Learning What a Small Binder Needs on an NTF2-Family Protein

The target is a nuclear transport factor 2 family protein from Actinomycetes, and the binder is a 90-residue minibinder. Structures and outcomes alike are computed here; no binding has been measured in a laboratory.

Target sequence: MEIASQEVIRVASDWIMAGHARNGPLLASLSEELDPLSVFTFASASNSNLTLQELLGHLTDVIPCPVTESKPSGFQEGDLAWVVDNPNVDIPAAGKTSIRITVVLHRSGGEWRVVHGHLSEGVDHAEANLA

Starting binder sequence: MTDEEKVALAPKLADIKTADEVFEAFKIFYSLRGNPEAKRKFLKGIPRRARGVIHRQLKNLSPEQLEEIKADPEMEESFKIFVTFFDYAS

Predicted complex (target, then binder):
Amino acid sequence: MEIASQEVIRVASDWIMAGHARNGPLLASLSEELDPLSVFTFASASNSNLTLQELLGHLTDVIPCPVTESKPSGFQEGDLAWVVDNPNVDIPAAGKTSIRITVVLHRSGGEWRVVHGHLSEGVDHAEANLA
Amino acid sequence: MTDEEKVALAPKLADIKTADEVFEAFKIFYSLRGNPEAKRKFLKGIPRRARGVIHRQLKNLSPEQLEEIKADPEMEESFKIFVTFFDYAS
Repeated sequence: MEIASQEVIRVASDWIMAGHARNGPLLASLSEELDPLSVFTFASASNSNLTLQELLGHLTDVIPCPVTESKPSGFQEGDLAWVVDNPNVDIPAAGKTSIRITVVLHRSGGEWRVVHGHLSEGVDHAEANLA
Repeated sequence: MTDEEKVALAPKLADIKTADEVFEAFKIFYSLRGNPEAKRKFLKGIPRRARGVIHRQLKNLSPEQLEEIKADPEMEESFKIFVTFFDYAS
């Protein structure tokens, strides 16, 4: 187990930024999809697990959200890595909010690509108990 | 209905359940499109327990409801903003 390399962090960061810019082509190029077995999954604040194609389609239903205070860090073991980040996003009409992101990466053919992304708004325990 | 009265409806969405109710909530949000502060207060005023329901039910809008949104570019832009909020805040 070792600290994620600069290359792993760069791929994860570019993937996060592409997603929030709604740049489908760039997001796809940084994501791993194997035909006929898609290994890619994506989850947001809901229980949905989207395929890569479903995520790419969803990007047309949403607008860009500027990302600030991104400080991705993570670990790797062999050809697997994970990266976490707790940036702010500027959600149109709603303002800035803190989100939690986890990205899992896999190295194949010498290239790191994202196989799983999960992001949601953080909810502290006091707010969760009031719901 | 004034913008302030519309904003006051957000807490009352706590028990929202259906796609039709979500579409009506979206139309309230759309009607605030000239008032950035009211839009923010409306979204932030939606109870957290309702946000997950809204997020799931947005996928269940009828073809007729989706066509109404698509037919008006301003409504379509407001809808994308509405959806984007619930991607993060649900």

The starting design lays several helices and its C-terminal tail against the target. Binder residues F29 (helix 2) and K39, R40, L43 and K44 (helix 3) gather around target A93 and A94. On helix 4, R48 forms salt bridges with target E121 and E127, and H55 hydrogen-bonds to S46. On helix 6, K80, I81, T84 and F85 run along target D61 to I63 and I91 to A94, while D87 meets H58. In the tail, Y88 sits among target H20, R22, C65, V89, I91 and I99.

1. The first round combines R40I and R49Q. R40, on helix 3, packs against target A93 and A94 and shares a backbone-to-backbone hydrogen bond with A93. R49, on helix 4, has no steady partner. What happens when both arginines lose their charge?
Prediction: predicted binding is unchanged, and the working design stays as it is. I40 still packs on A93 and A94 and adds G95, although the backbone hydrogen bond goes and K39 and L43 lose A93. A nonpolar side chain plausibly suits these small alanines well enough to offset the losses.

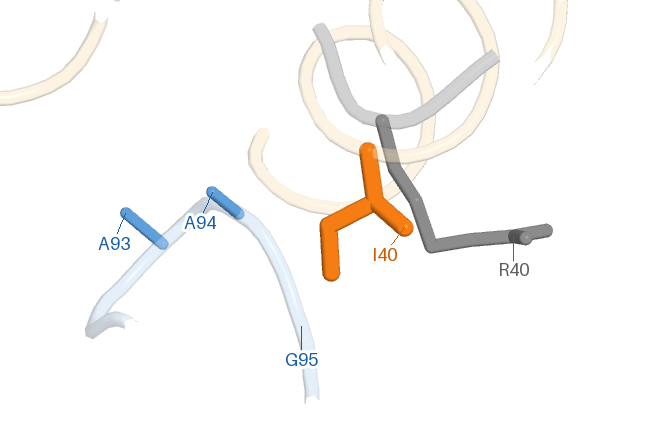
Close-up of R40I, with the old side chain in gray, the new one in orange and target residues A93, A94 and G95 in blue. In every panel, a dashed line is a polar contact in that particular model; the discussion ignores those that don't recur across predictions.

2. This round makes four changes to the working design: R40L, R51H, H55T and T84Y. R40 holds A93 and A94, R51 only grazes E121, and H55 hydrogen-bonds to S46. T84, on helix 6, packs on target V62 and I63 and hydrogen-bonds to the backbone of I63. Can the interface absorb all four?
Prediction: the set is predicted to be very harmful, and the working design is kept. The model does not settle on a reliable placement for the binder, so there are no new contacts to interpret. One possible factor is the bulk of tyrosine where a small threonine fitted, but four changes together cannot show which matters.

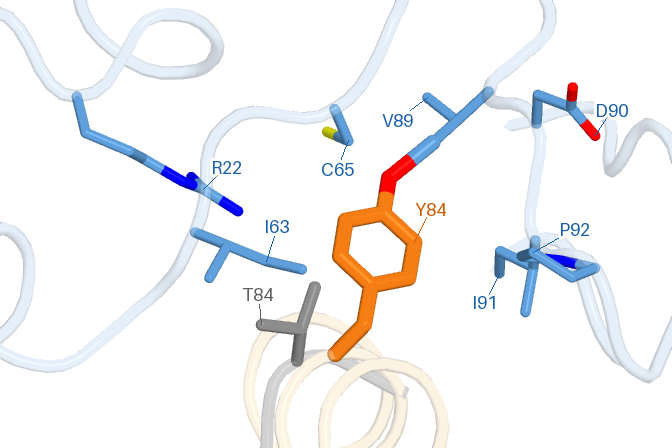
Close-up of T84Y, with target residues R22, I63, C65, V89, D90, I91 and P92.

3. Next come K80R and Y88W. K80, on helix 6, packs on target D61, V62 and I63 and hydrogen-bonds to the backbone of T60. Y88, in the tail, hydrogen-bonds to H20 and R22 and packs on several nonpolar neighbors. Does keeping the charge at one site and the aromatic character at the other preserve binding?
Prediction: the pair is predicted to be harmless, neither better nor worse, so the working design stands. R80 hydrogen-bonds to the backbone of V62 and packs on I63, while W88 shifts to L119. The similar chemistry of each swap may explain the tolerance, even though the contacts move.

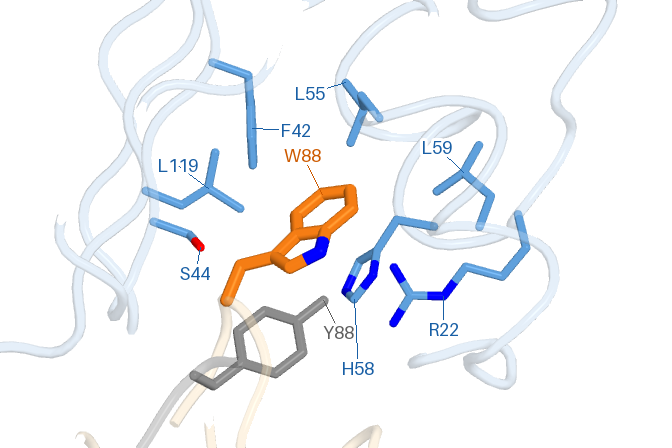
Close-up of Y88W, with target residues R22, F42, S44, L55, H58, L59 and L119.

4. Here K44Y is paired with D87G. K44, on helix 3, packs on target A94. D87, near the end of helix 6, hydrogen-bonds to H58 and packs on it. Is an aromatic ring at 44 worth the loss of a side chain at 87?
Prediction: predicted binding is reduced, and neither change is carried forward. Y44 does gain a hydrogen bond to the backbone of A94, but G87 only brushes S44 and A45, and K39 and L43 lose A93. Tyrosine also gives up lysine's positive charge on a side of the interface that includes acidic E121, which may count against it.

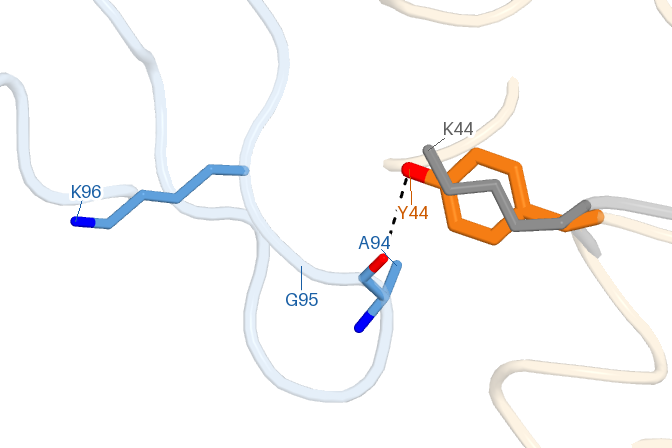
Close-up of K44Y, with target residues A94, G95 and K96.

5. The same lysine changes again, now as K44A, together with K80H. In the working design K44 packs on A94, while K80 reaches T60, D61, V62 and I63. How much do these two long, charged side chains matter?
Prediction: the modelled interface deteriorates, and the working design remains. A44 has no steady contact, and H80 makes only slight contact with D61 and I63. The likely reason is lost reach and charge, though the round cannot divide the blame between the two sites.

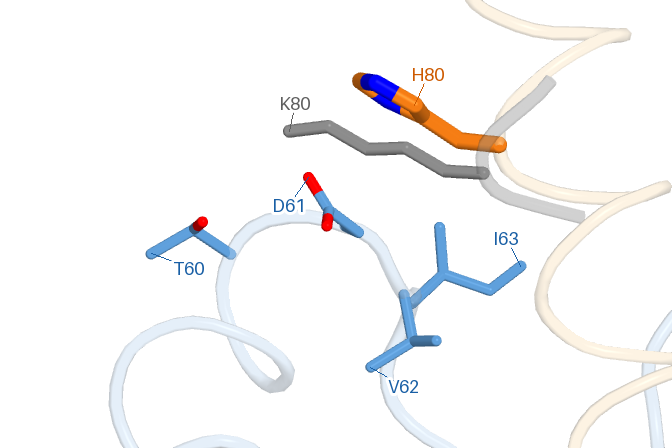
Close-up of K80H, with target residues T60, D61, V62 and I63.

6. H55K and A89E are tried together. H55, on helix 4, packs on target S46 and hydrogen-bonds to it. A89, in the tail, lies just within reach of E121. What do a new positive charge and a new negative charge do here?
Prediction: the pair is predicted to weaken binding, so the working design is unaltered. K55 looks comfortable, with hydrogen bonds to S44 and S46, while E89 still only grazes E121. Placing one acid beside another probably causes repulsion, which makes E89 the more suspect partner, though this is not isolated.

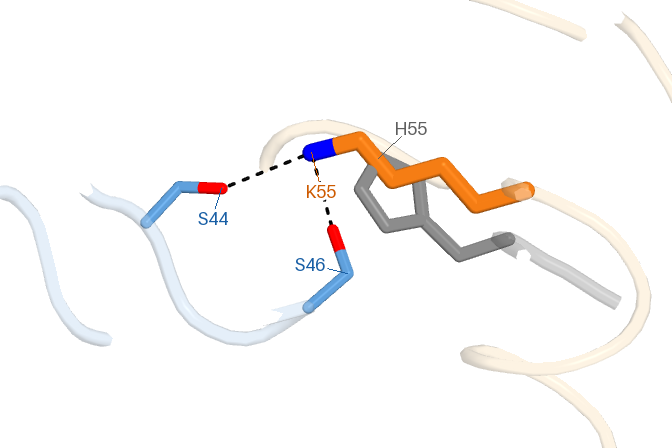
Close-up of H55K, with target residues S44 and S46.

7. Four changes arrive at once: F29T, K39Q, R48K and Y88I. F29 and K39 both pack on target A93, R48 forms salt bridges with E121 and E127, and Y88 fills its pocket around H20, R22, C65, V89, I91 and I99. Are milder versions of these side chains enough?
Prediction: the design is predicted to bind more weakly, and the working design holds. T29 loses steady contact, Q39 only skims A93, K48 packs on E127 without a salt bridge, and I88 keeps just C65, V89 and I91. Loss of the aromatic ring at 88 is one likely contributor among several.

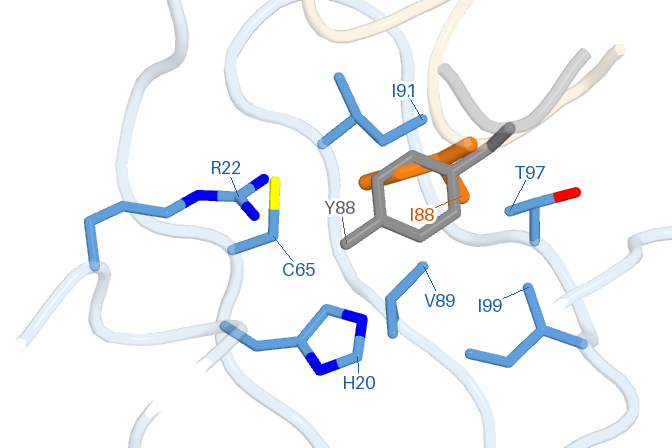
Close-up of Y88I, with target residues H20, R22, C65, V89, I91, T97 and I99.

8. Now R48A joins Y88Q. R48 supplies the salt bridges to target E121 and E127 and packs on V123; Y88 again occupies the tail pocket. Could a polar glutamine stand in for tyrosine while helix 4 loses its long side chain?
Prediction: predicted binding is reduced, and the working design is retained. Q88 keeps a hydrogen bond to H20 and packs on I91, but the rest of its pocket contacts go. A48 barely meets E127. Glutamine lacks the flat aromatic surface that tyrosine offers the nonpolar pocket, a plausible part of the cost.

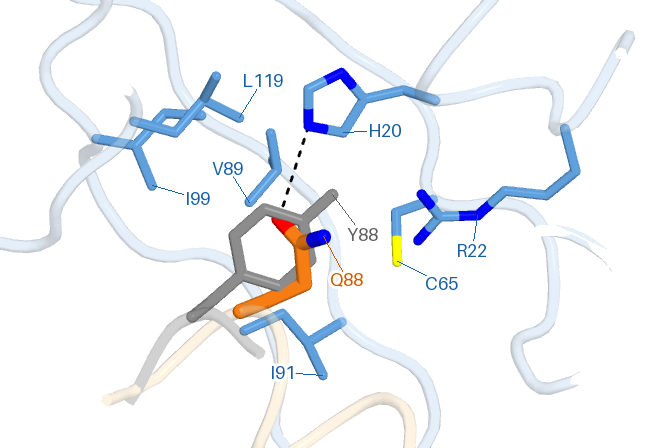
Close-up of Y88Q, with target residues H20, R22, C65, V89, I91, I99 and L119.

9. This round tests R48M with F85T. R48 has its salt bridges to E121 and E127, and F85, on helix 6, packs on target I91 and A94. Can the interface do without both a charge and an aromatic ring?
Prediction: no real change is expected in binding, and the working design stays in place. M48 makes only light contact with E121 and E127, and T85 keeps A94 but not I91. The contacts look poorer, so they do not explain why the pair is tolerated.

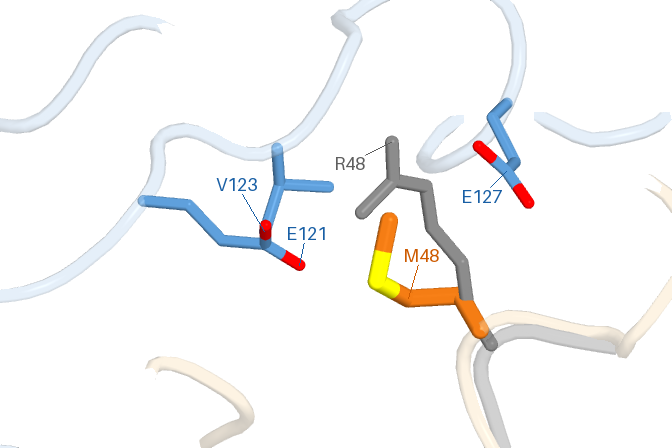
Close-up of R48M, with target residues E121, V123 and E127.

10. F29I and K39Q both address target A93. F29 packs on it from helix 2 and K39 from helix 3. Will a nonpolar but non-aromatic residue at 29, beside an uncharged one at 39, hold that patch?
Prediction: the modelled interface deteriorates, leaving the working design unchanged. I29 has no steady contact and Q39 only grazes A93, while I81 loses I63. Isoleucine is smaller than phenylalanine and may fall short of A93, but K39Q could share the cost.

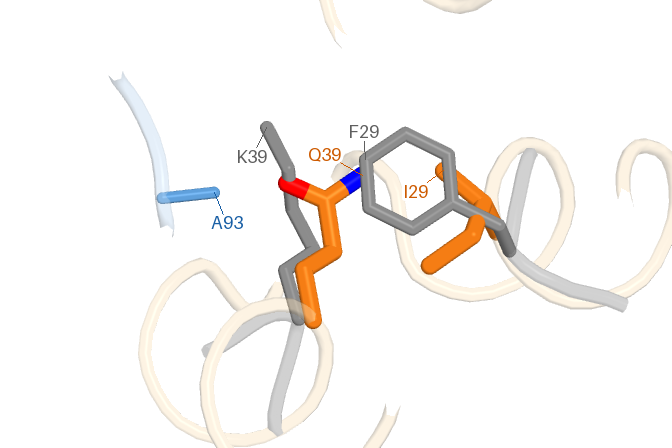
Close-up of K39Q and F29I, with target residue A93.

11. K44F is combined with V83N. K44 packs on target A94, and V83, on helix 6, lies lightly against H58, D61 and V62. Does a ring at 44 plus a polar group at 83 offer a better match?
Prediction: the pair is predicted to be harmful, and neither change is kept. N83 gains a hydrogen bond to the backbone of D61, but F44 only skims A94, and K80 loses its hydrogen bond to T60. As with Y44 and A44, the positive charge is gone, which may be part of the problem.

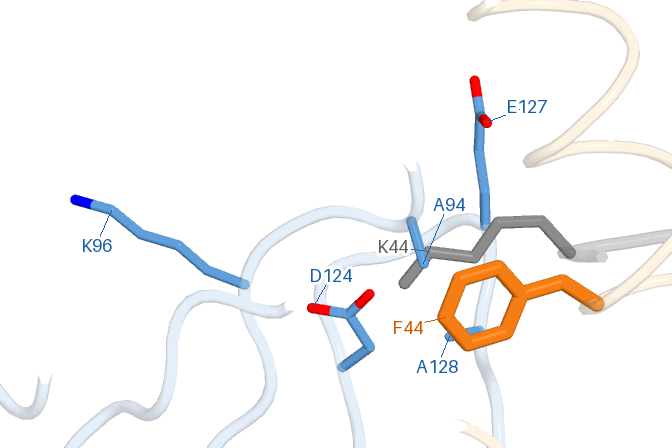
Close-up of K44F, with target residues A94, K96, D124, E127 and A128.

12. R40M and Y88L come together. R40 packs on target A93 and A94 with its backbone hydrogen bond to A93, and Y88 sits in the tail pocket. Is flexible, nonpolar bulk a fair exchange at both places?
Prediction: the design is predicted to bind more weakly, and the working design carries on. M40 keeps only A94, and L88 keeps only I91. Leucine is nonpolar like much of the pocket, but it has no aromatic ring, a loss shared by the isoleucine and glutamine versions.

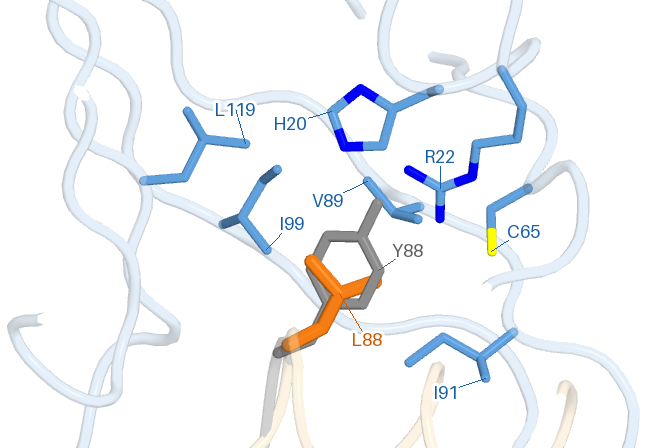
Close-up of Y88L, with target residues H20, R22, C65, V89, I91, I99 and L119.

13. R40K and K44R swap two positive residues on helix 3. R40 packs on target A93 and A94, and K44 packs on A94. The charge at each site stays the same, so does the exact side chain matter?
Prediction: predicted binding is improved, and both changes enter the working design. K40 packs on A94, while R44 hydrogen-bonds to the backbone of A94 and forms a salt bridge with E121. Attraction between opposite charges at 44 is a likely reason, though R40K came along with it.

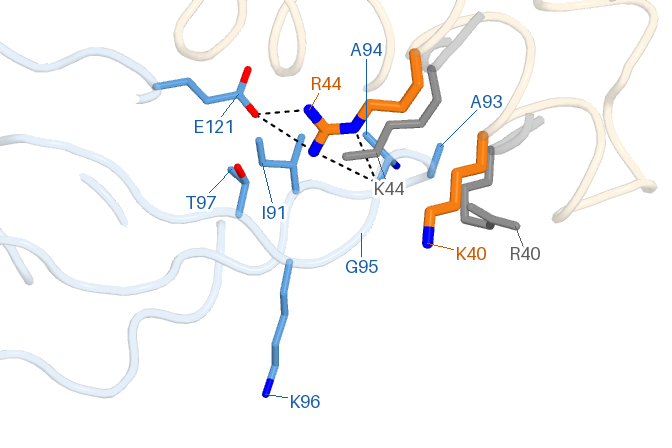
Close-up of K44R and R40K, with target residues I91, A93, A94, G95, K96, T97 and E121.

14. From the updated working design, R48K and I81W are tried. R48 pairs with target E121 and E127 and packs on V123, and I81, on helix 6, packs on I63 and P92. Does a shorter cation plus a larger ring fit?
Prediction: the pair is predicted to weaken binding, so the working design is not altered. K48 keeps V123 but loses the salt bridges, while W81 keeps its partners and adds A93. The lost salt bridges are a tempting reason, yet R48M lost them too without a predicted penalty, so the contacts leave the cause open.

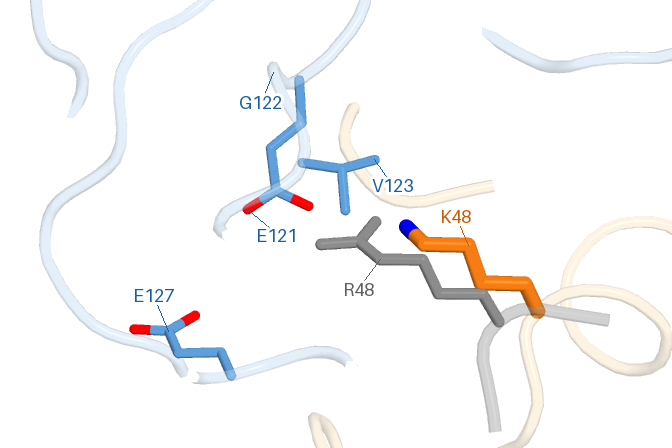
Close-up of R48K, with target residues E121, G122, V123 and E127.

15. H55K returns, this time with D87S. H55 hydrogen-bonds to target S46, and D87 hydrogen-bonds to H58. What follows when one site gains a positive charge and the other loses a negative one?
Prediction: the pair is predicted to be helpful, and the working design takes on both. K55 hydrogen-bonds to the backbone of S44, and S87 touches H58 and V62 only lightly. Contacts are fewer, including the loss of the R44 to E121 salt bridge, so they do not account for the gain; removing an acid from the neighborhood of target D61 may help.

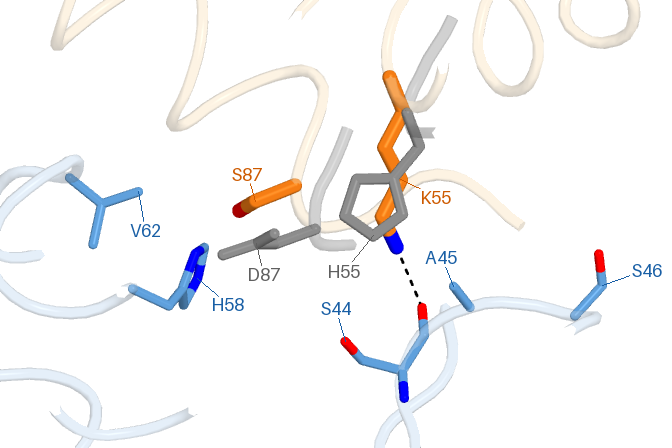
Close-up of D87S and H55K, with target residues S44, A45, S46, H58 and V62.

16. R44Y and K80S now alter two charged sites. R44 packs on target A94 and hydrogen-bonds to the backbone of A94 and K96, while K80 packs on I63. Can a ring and a short polar group take over?
Prediction: binding is predicted to be much weaker, and the working design keeps R44 and K80. Y44 only brushes A94, G95 and K96, S80 hardly meets I63, and L43, I81 and Y88 each lose a contact. Lost positive charge and reach are the likely reasons, with the two sites not separable.

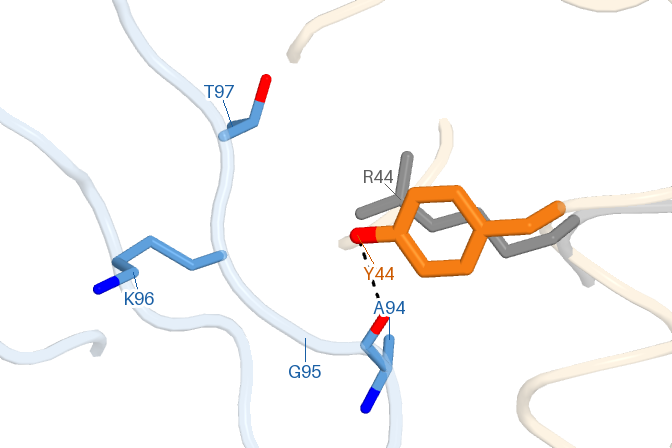
Close-up of R44Y, with target residues A94, G95, K96 and T97.

17. Four changes go in together: K39R, S78D, S87K and Y88W. K39 lies lightly against target A93, S78 touches nothing steadily, S87 grazes H58 and V62, and Y88 fills its pocket and reaches L119. What might a basic residue at 87 and a larger ring at 88 do?
Prediction: the modelled interface improves, and all four changes join the working design. K87 forms a salt bridge with D61. W88 packs on V89, I91, T97, I99 and L119, and its backbone hydrogen-bonds to R22. Opposite charges at 87 and D61 offer a likely reason; R39 and D78 gain no notable contact, but no change is tested alone.

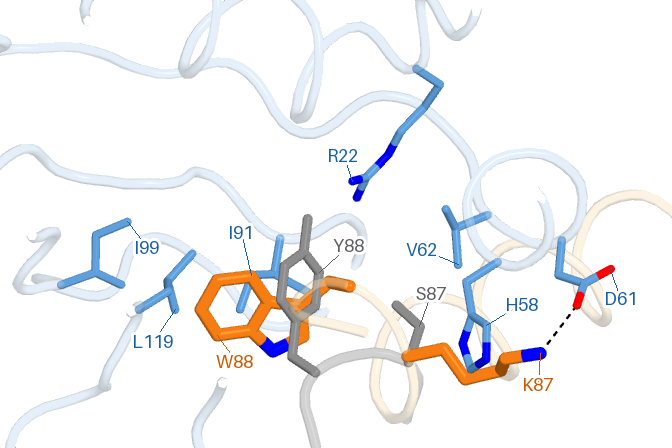
Close-up of Y88W and S87K, with the old binder laid onto the new pose and target residues R22, H58, D61, V62, I91, I99 and L119.

18. I81E and K87R are next. I81 packs on target P92, and K87 has its salt bridge with D61. Will an acid at 81 be accepted if 87 keeps its positive charge?
Prediction: predicted binding is reduced, and the working design keeps I81 and K87. E81 still packs on P92, and R87 still pairs with D61, so the listed contacts barely change. A charged side chain beside nonpolar P92 is a plausible drawback.

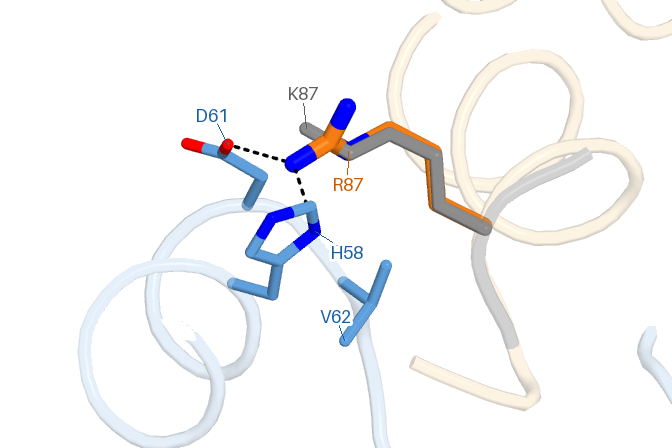
Close-up of K87R, with target residues H58, D61 and V62.

19. A89L and S90V alter the end of the tail. A89 lies lightly against target F42, S44 and L119, and S90 packs on H58. Does more nonpolar bulk at both positions suit this surface?
Prediction: the design is predicted to bind more tightly, and both changes are adopted. L89 packs on A45 and L119, and V90 packs on L55 and H58. The larger nonpolar side chains probably cover more of the nonpolar surface, which may outweigh the loss of the R44 to E121 salt bridge and of W88's contact with L119.

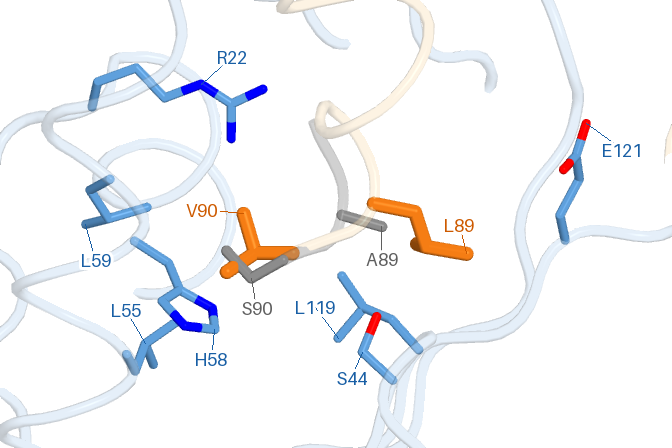
Close-up of S90V and A89L, with target residues R22, S44, L55, H58, L59, L119 and E121.

The working design after this round is the overall best, and it is predicted to bind far more tightly than the starting design. It carries K39R, R40K, K44R, H55K, S78D, D87K, Y88W, A89L and S90V.

Final binder sequence: MTDEEKVALAPKLADIKTADEVFEAFKIFYSLRGNPEARKKFLRGIPRRARGVIKRQLKNLSPEQLEEIKADPEMEEDFKIFVTFFKWLV

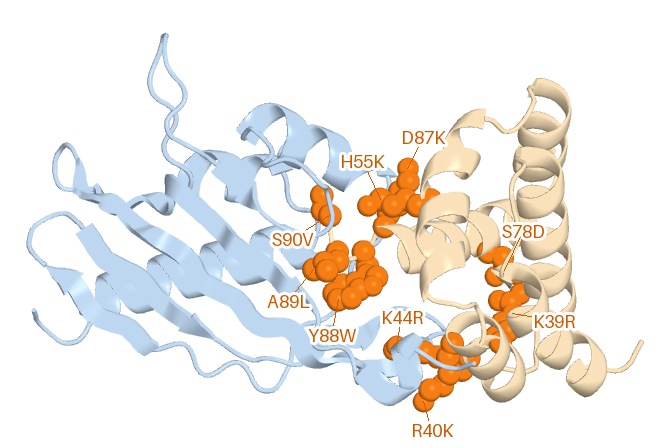
The whole final complex, with the target in pale blue, the binder in pale orange and the side chains that differ from the start as orange spheres.

What this target wants from a binder

The predictions favor an aromatic residue at binder position 88, set among target V89, I91, T97 and I99. Tyrosine and tryptophan both serve, while isoleucine, leucine and glutamine appear only in weaker designs. Beside it, nonpolar side chains at 89 and 90 are favored against A45, L119, L55 and H58; an acid at 89, near E121, is best avoided.

At position 44, a long, positively charged side chain is favored, arginine above all. Alanine, phenylalanine and tyrosine all coincide with losses. The hydrogen bond to the backbone of A94 persists in the final model, whereas the salt bridge to E121 comes and goes, so it should not be treated as the whole explanation. Position 80 likewise favors a long basic residue near I63, as lysine or arginine.

At 87, lysine pairing with D61 is favored over the original aspartate. Arginine makes the same pairing, but its only trial also carries I81E, so it remains unsettled. Position 81 is best left as isoleucine beside P92, since both glutamate and tryptophan accompany weaker predictions. Phenylalanine at 29 is also worth keeping against A93, although both of its replacements were tried alongside K39Q.

Other sites call for restraint. R48 reaches E121, yet methionine there was tolerated, so its value is uncertain. Position 40 accepts lysine or isoleucine, while leucine and methionine occur only in weaker combinations. Lysine at 55 appears in both a weaker and a stronger design, so its effect depends on its companions or is small. Because every round combines changes, these lessons are patterns to test one at a time, not settled rules.